Q: The target is the ribosomal processing cysteine protease Prp from Mahella: MISVKFYKAENGSIKGFSIEGHANYGDEGGDIVCAAVSMVAQTTALSLQELLNIPIQLEMDKGNMICFLPDEYGRTQDDAQLLLRAMELGLKNIEQGYKGNIRIIEEGV

The starting design is an 86-residue minibinder: DPLYDLSSPEGRKEAAEILARFFEKLAEKTDDPEVKELYRRAAKLLRKLAEREGYALVAMGFIAMVIAAGGNPEVMRVLLEYFEKL

The two are predicted to dock like this:
């Protein structure tokens, strides 16, 4: 099972996300979810970094990924939130189609 | 098991191949020849995108298409026409 956590402030702004877990052994749905989650999450992180020039904290290691926004990153805040909310919407849609392979979790910060 | 590393050519090709094979299986299960062709075009596009350096931005557009379609062929038709021109 793959777990995706979105870290949100009290006002609802997304501060970051983390991804951990692995595809279910011998489950084709798990491989599809891994590929789709990889594409969505890494495209989002790259867009924050390269399109919005935000110095994100990004780590990827052995099936884990973390991405956190800095406390202040200027006037691109609305654009960053749009990208992160699109990621969240997309992953929730995948979750509806692949229950048991992926879980989306909201975490307060 | 790591997430697929899309910063490497190997990771891009592997992730794209998984999803391309998924679309090819959908094409085999579909009787409508127009929908069957749409799934085959999606698989071809994924493999083509994996070979490009600008993969991340185009992959975001394609992932949005897969998610939004949820299996909806009309949404896929619009998105394929858009991304095949890139």
């Amino acid at each position: 099972m793959i777990s995706v956590k979105f870290y949100k402030a009290e006002n609802g702004s997304i501060k970051g996300f983390s991804i951990e877990g692995h595809a279910n052994y011998g489950d084709e749905g798990g491989d599809i979810v891994c590929a789709a989650v990889s594409m969505v999450a890494q495209t989002t992180a790259l867009s924050l970094q390269e399109l919005l020039n935000i110095p994100i904290q990004l780590e990827m290691d052995k099936g884990n990924m973390i991405c956190f926004l800095p406390d202040e990153y200027g006037r691109t805040q609305d654009d960053a939130q749009l990208l992160l909310r699109a990621m969240e919407l997309g992953l929730k849609n995948i979750e509806q189609g692949y229950k048991g392979n992926i879980r989306i979790i909201e975490e307060g910060v | 098991d790591p997430l697929y590393d899309l910063s490497s050519p190997e990771g891009r090709k592997e992730a794209a191949e998984i999803l391309a094979r998924f679309f090819e299986k959908l094409a085999e299960k579909t009787d409508d020849p127009e929908v069957k062709e749409l799934y085959r075009r999606a698989a071809k596009l994924l493999r083509k995108l994996a070979e490009r350096e600008g993969y991340a931005l185009v992959a975001m557009g394609f992932i949005a298409m897969v998610i939004a379609a949820g299996g909806n062929p009309e949404v896929m038709r619009v998105l394929l026409e858009y991304f095949e021109k890139l």

How does it sit?

A: All structures and binding effects here are computed rather than measured. The binder's opening loop lies along a target helix, with backbone hydrogen bonds from Y4 to target S38 and Q42, and from L6 to target Q42. In binder helix 1, I18, L19 and F22 cover a patch around target I32 and A35. Helices 2 and 3 reach target M39 and L46, respectively.

Q: Loop residue D5 grazes target Q42, and L19 rests on target I32, A35, A36 and M39. How is binding affected by D5K+L19Y?

A: Negatively, by prediction. No reliable pose emerges. Tyrosine may crowd that nonpolar patch, though the charge reversal could also matter.

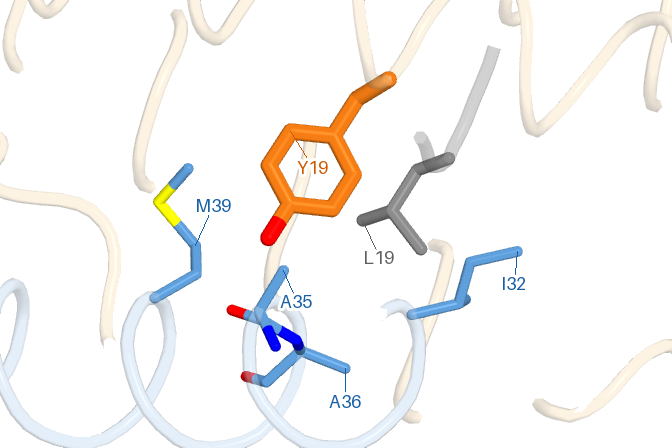
L19Y beside target I32, A35, A36 and M39, with the old side chain gray, the new one orange and target residues blue. Only one of the repeated predictions is pictured each time, with dashes for its possible hydrogen bonds; the text goes by what most predictions agree on, which may be fewer bonds.

Q: I67, in helix 3, has no steady target contact. Does I67K represent an improvement?

A: No, predicted binding is neither better nor worse. Lysine only brushes target N93, probably too lightly to matter.

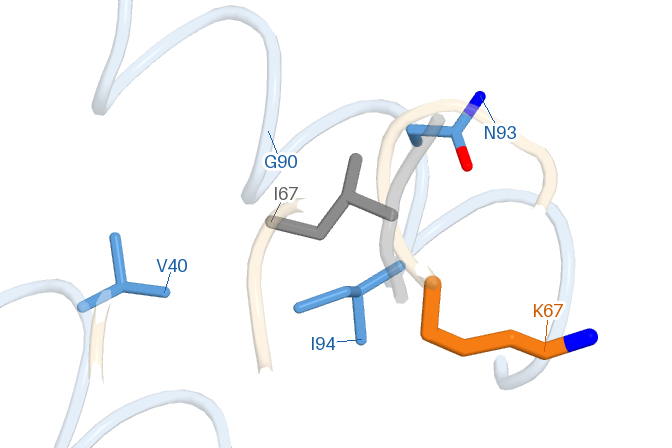
I67K with target V40, G90, N93 and I94.

Q: V58 and M65, also in helix 3, lack steady contacts too. Is V58I+M65N predicted to be the better binder?

A: Yes, predicted better, and it becomes the incumbent. I58 rests against target L46, while N65 grazes target V40 and G90. The larger isoleucine may extend the hydrophobic contact, but neither substitution is tested alone.

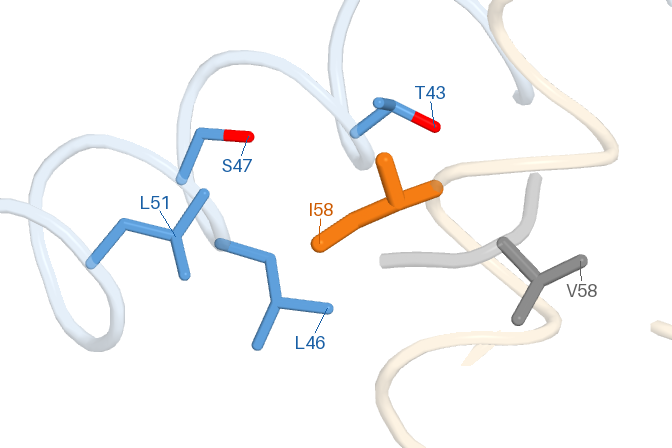
V58I near target T43, L46, S47 and L51, with the old binder laid onto the new pose.

Q: Besides their backbone bonds, Y4 contacts target C34 and A35, and L6 target S38, M39 and Q42. Does Y4M+L6H give the target a stronger partner than the incumbent?

A: No, a far weaker one is predicted, with no dependable pose. Polar histidine may suit the surface around target M39 poorly, though losing tyrosine could contribute.

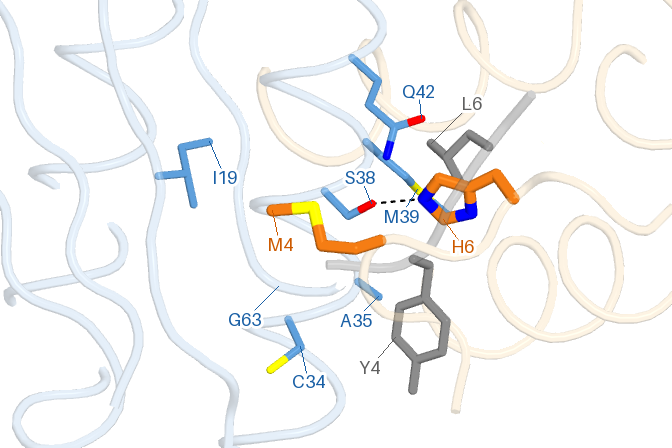
Y4M+L6H with target C34, A35, S38, M39 and Q42.

Q: A16, in helix 1, just reaches target M39. Will A16Y let the binder engage more strongly?

A: No, much less strongly in the prediction, and the binder's placement is uncertain. There is probably no room for an aromatic ring.

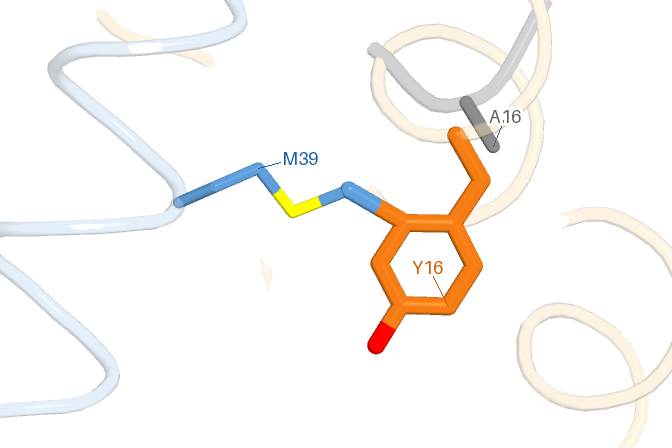
A16Y beside target M39.

Q: In the loop, P2 meets target I2, E20, G21, G63 and N64, and Y4 meets target C34 and A35. How is binding affected by P2A+Y4R?

A: It isn't, really, as modelled. A2 makes backbone hydrogen bonds with target G21 and G63, and D1 with target A23. R4 loses target A35 but keeps C34 and the backbone bonds to S38 and Q42, suggesting the ring is dispensable.

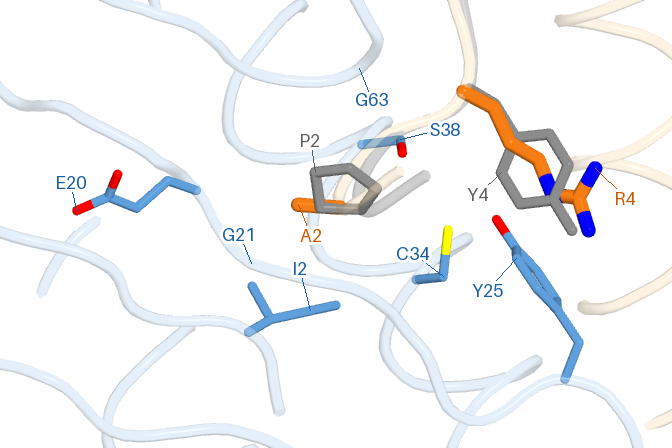
P2A+Y4R with target I2, E20, G21, C34, S38 and G63.

Q: D5 skims target Q42 and M60, and F22 skims target I32 and Y98. Is D5I+F22Y an improvement?

A: No, a large predicted regression, without a trustworthy pose. Those light contacts don't explain it.

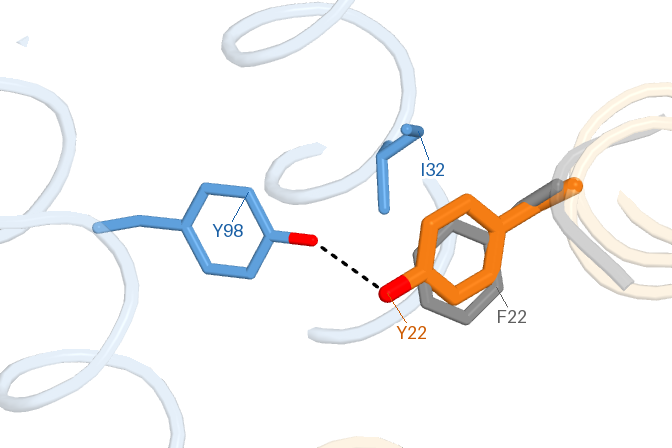
F22Y beside target I32 and Y98.

Q: P2 still lies around target E20 and G21, and L19 on its nonpolar patch. Is P2A+L19M predicted to be the better binder?

A: No, predicted comparable. D1 gains the backbone bond with target A23, but M19 holds only target A35 and M39, and binder L46 loses target M39. Gains and losses may cancel.

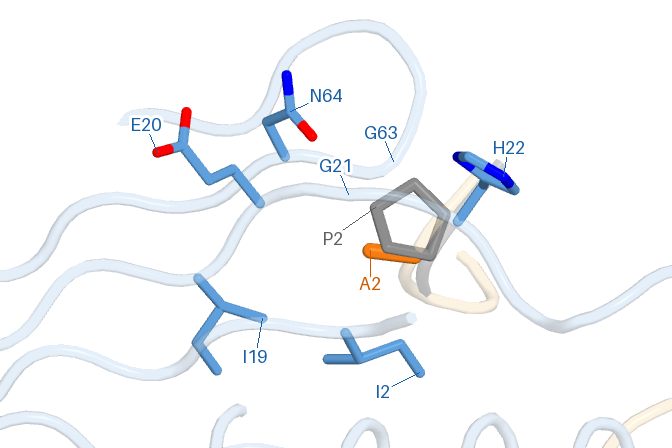
P2A with target I2, E20, G21, G63 and N64.

Q: Loop residue G54 brushes target L46, and A64 in helix 3 sits against target M39. Does G54E+A64I make a stronger partner?

A: No, an equivalent one is expected. I64 trades target M39 for A36 and V40, and N65 meets target V40 and hydrogen-bonds to the target's A86 backbone. Binder L57 loses target L46, perhaps offsetting that.

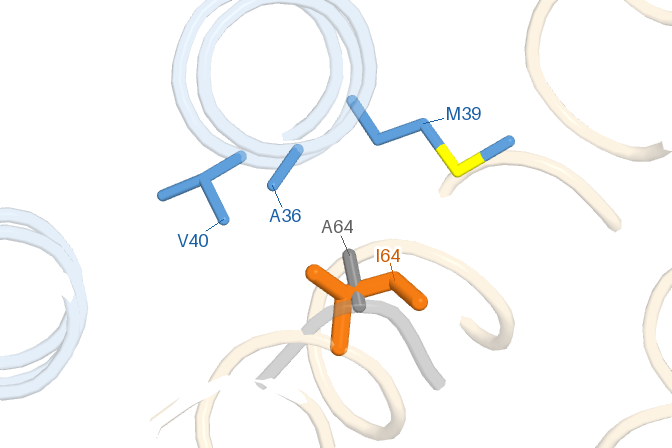
A64I among target A36, M39 and V40.

Q: L6 nestles against target S38, M39 and Q42. Will L6E let the binder engage more strongly?

A: No, far less strongly, by prediction, and no convincing pose remains. Burying a charge where leucine covers methionine is probably costly.

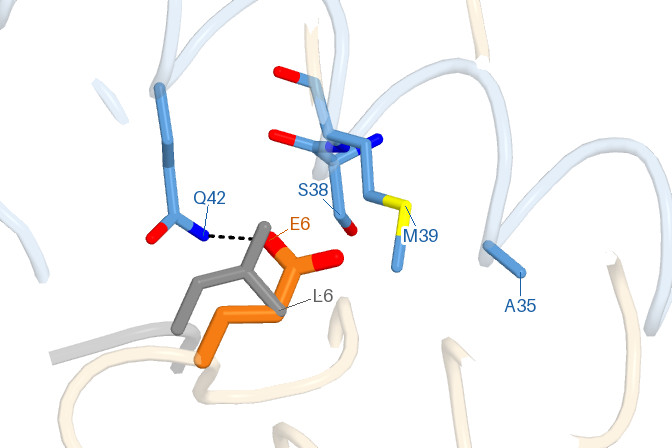
L6E with target A35, S38, M39 and Q42.

Q: A64 still contacts target M39. How is binding affected by A64V?

A: Very positively in the prediction, making this the incumbent. V64 keeps target M39 and adds A36 and V40. Y55 reaches target L51 and N65 gains target V40 and the A86 bond, although L19 loses target I32 and L57 its backbone bond to target T43. Valine seems to fit this hydrophobic hollow. Isoleucine may be too long, but G54E clouds that comparison.

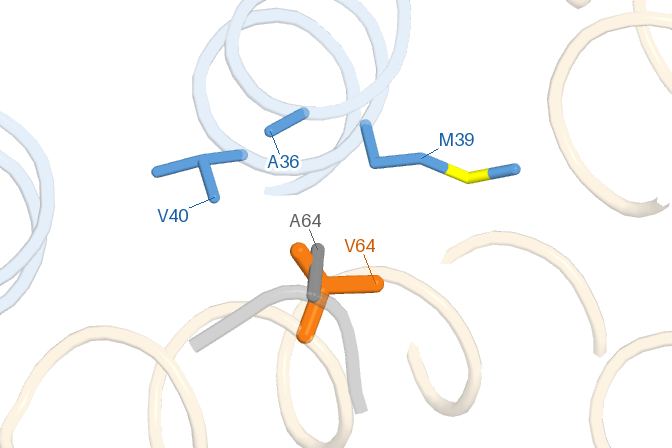
A64V among target A36, M39 and V40.

Q: Y4 now lies against target C34, A35 and S38, and A15 in helix 1 against target A35. Does Y4N+A15Y represent an improvement?

A: No, a large computed regression. N4 keeps only its backbone bond to target Q42, Y15 meets target A35 and S38, and P2 loses target I2, G21 and G63. The shorter asparagine, the bulkier tyrosine or both may unseat the loop.

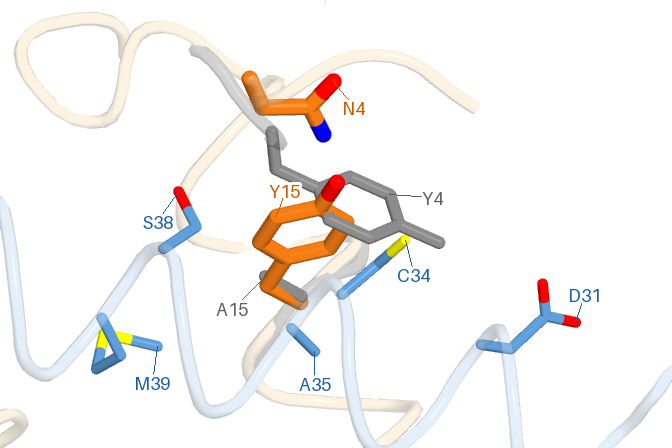
Y4N+A15Y with target D31, C34, A35, S38 and M39.

Q: G70, in the loop after helix 3, grazes target N93. Is G70S predicted to bind better?

A: No, predicted worse. Serine grazes the same residue, so contacts offer no explanation; the turn may need glycine's flexibility.

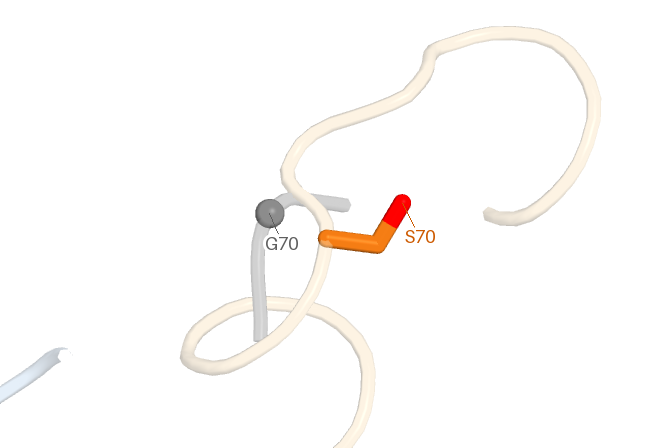
G70S, with no target residue close enough to draw.

Q: P2 touches target I2, G21, H22 and G63, and K25 in helix 1 forms a salt bridge with target E28. Does P2A+K25H give the target a stronger partner?

A: Yes, a stronger predicted partner, and the new incumbent. H25 has no steady contact, but backbone bonds join A2 to target G21 and D1 to target A23. Unlike proline, alanine has a backbone NH to donate, which may help. Still, the earlier P2A pairs are neutral, so neither substitution earns sole credit.

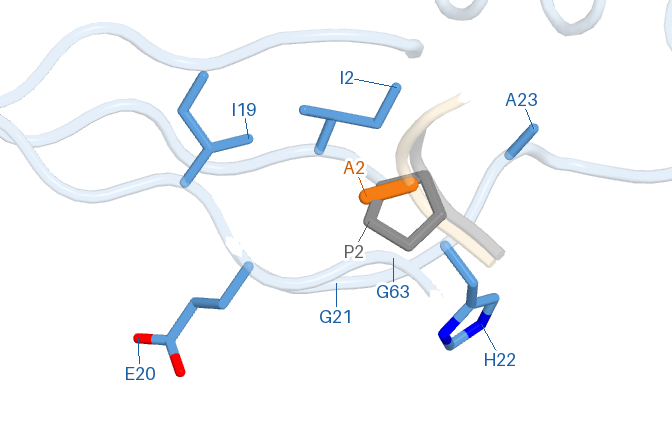
P2A with target I2, E20, G21, H22, A23 and G63.

Q: Y4 contacts target C34 and A35, and L19 target A35, A36 and M39. Will Y4Q+L19N let the binder engage more strongly?

A: No, much less strongly as modelled, with no reliable placement. Two polar replacements probably cover this nonpolar surface badly.

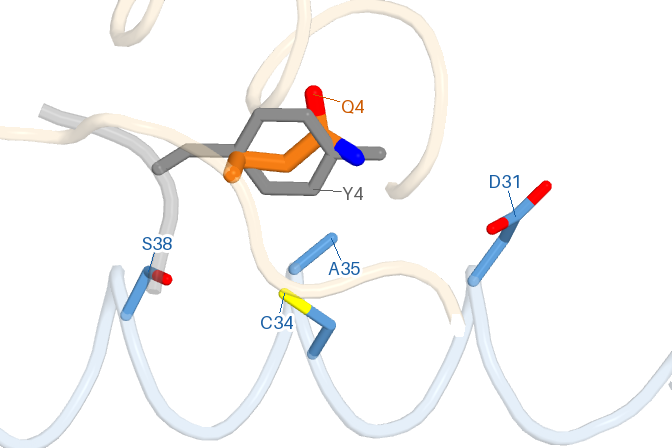
Y4Q near target D31, C34, A35 and S38, with the variant laid onto the earlier design's pose.

Q: A2 sits against target I2, E20 and G21. How is binding affected by A2L?

A: Negatively, by prediction. L2 adds target H22 and G63, and both L2 and L3 bond to the target's K62 backbone. However, the bonds to target G21 and A23 disappear, and L3 leaves target I19 and V37. The extra bulk appears to shift the loop.

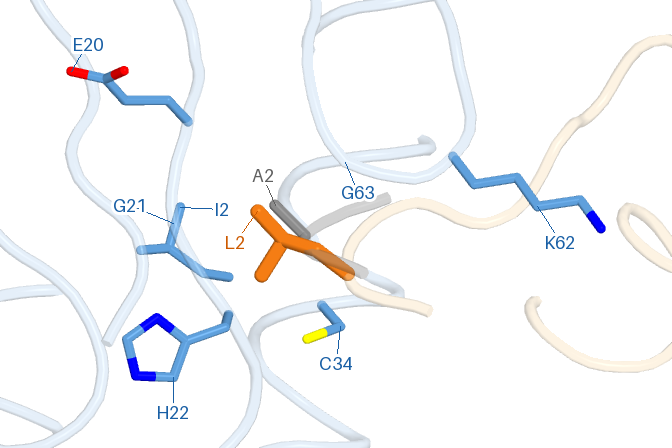
A2L with target I2, E20, G21, H22, K62 and G63.

Q: A68, in helix 3, rests on target G90 and I94, its backbone bonded to target N93. Is A68R an improvement?

A: No, a large predicted regression. R68 reaches target I94 and Y98 but loses G90 and N93. L57 and I58 gain target T43, while D1 loses target A23. Arginine is probably too large where the helices approach so closely.

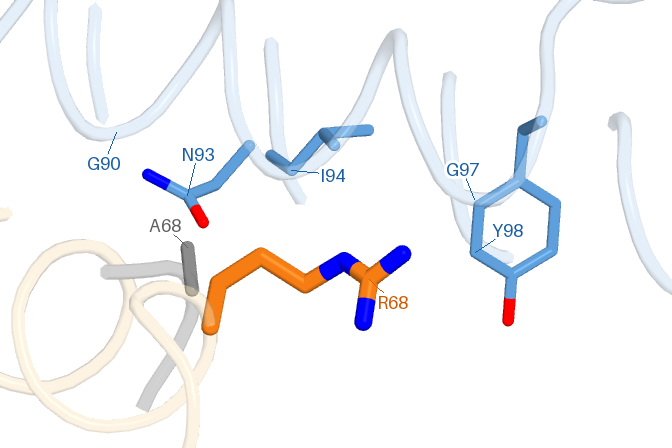
A68R with target G90, N93, I94, G97 and Y98.

Q: Which design comes out best?

A: The one carrying P2A+K25H+V58I+A64V+M65N, predicted to bind far better than the start, with a confidently modelled interface: DALYDLSSPEGRKEAAEILARFFEHLAEKTDDPEVKELYRRAAKLLRKLAEREGYALIAMGFIVNVIAAGGNPEVMRVLLEYFEKL

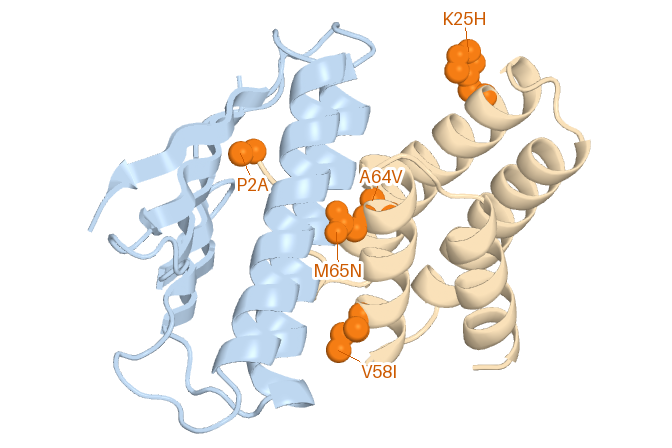
The final complex, target pale blue and binder pale orange, with side chains that differ from the start as orange spheres.

Q: What does this target want from a binder?

A: The predictions favor closely fitted hydrophobic side chains over target A35, A36, M39 and V40: leucine at binder position 6, leucine or perhaps methionine at 19, and above all valine at 64. I58 against target L46 and L51, and N65 bonded to target A86, are favored as a pair.

They also favor an opening loop with backbone bonds to target G21, A23, S38 and Q42. Alanine suits binder position 2 better than leucine, and position 4 takes tyrosine or apparently arginine. They argue against a negative charge at 6, bulk at 16 or 68, serine for G70 and, less certainly, polar or aromatic residues at 19.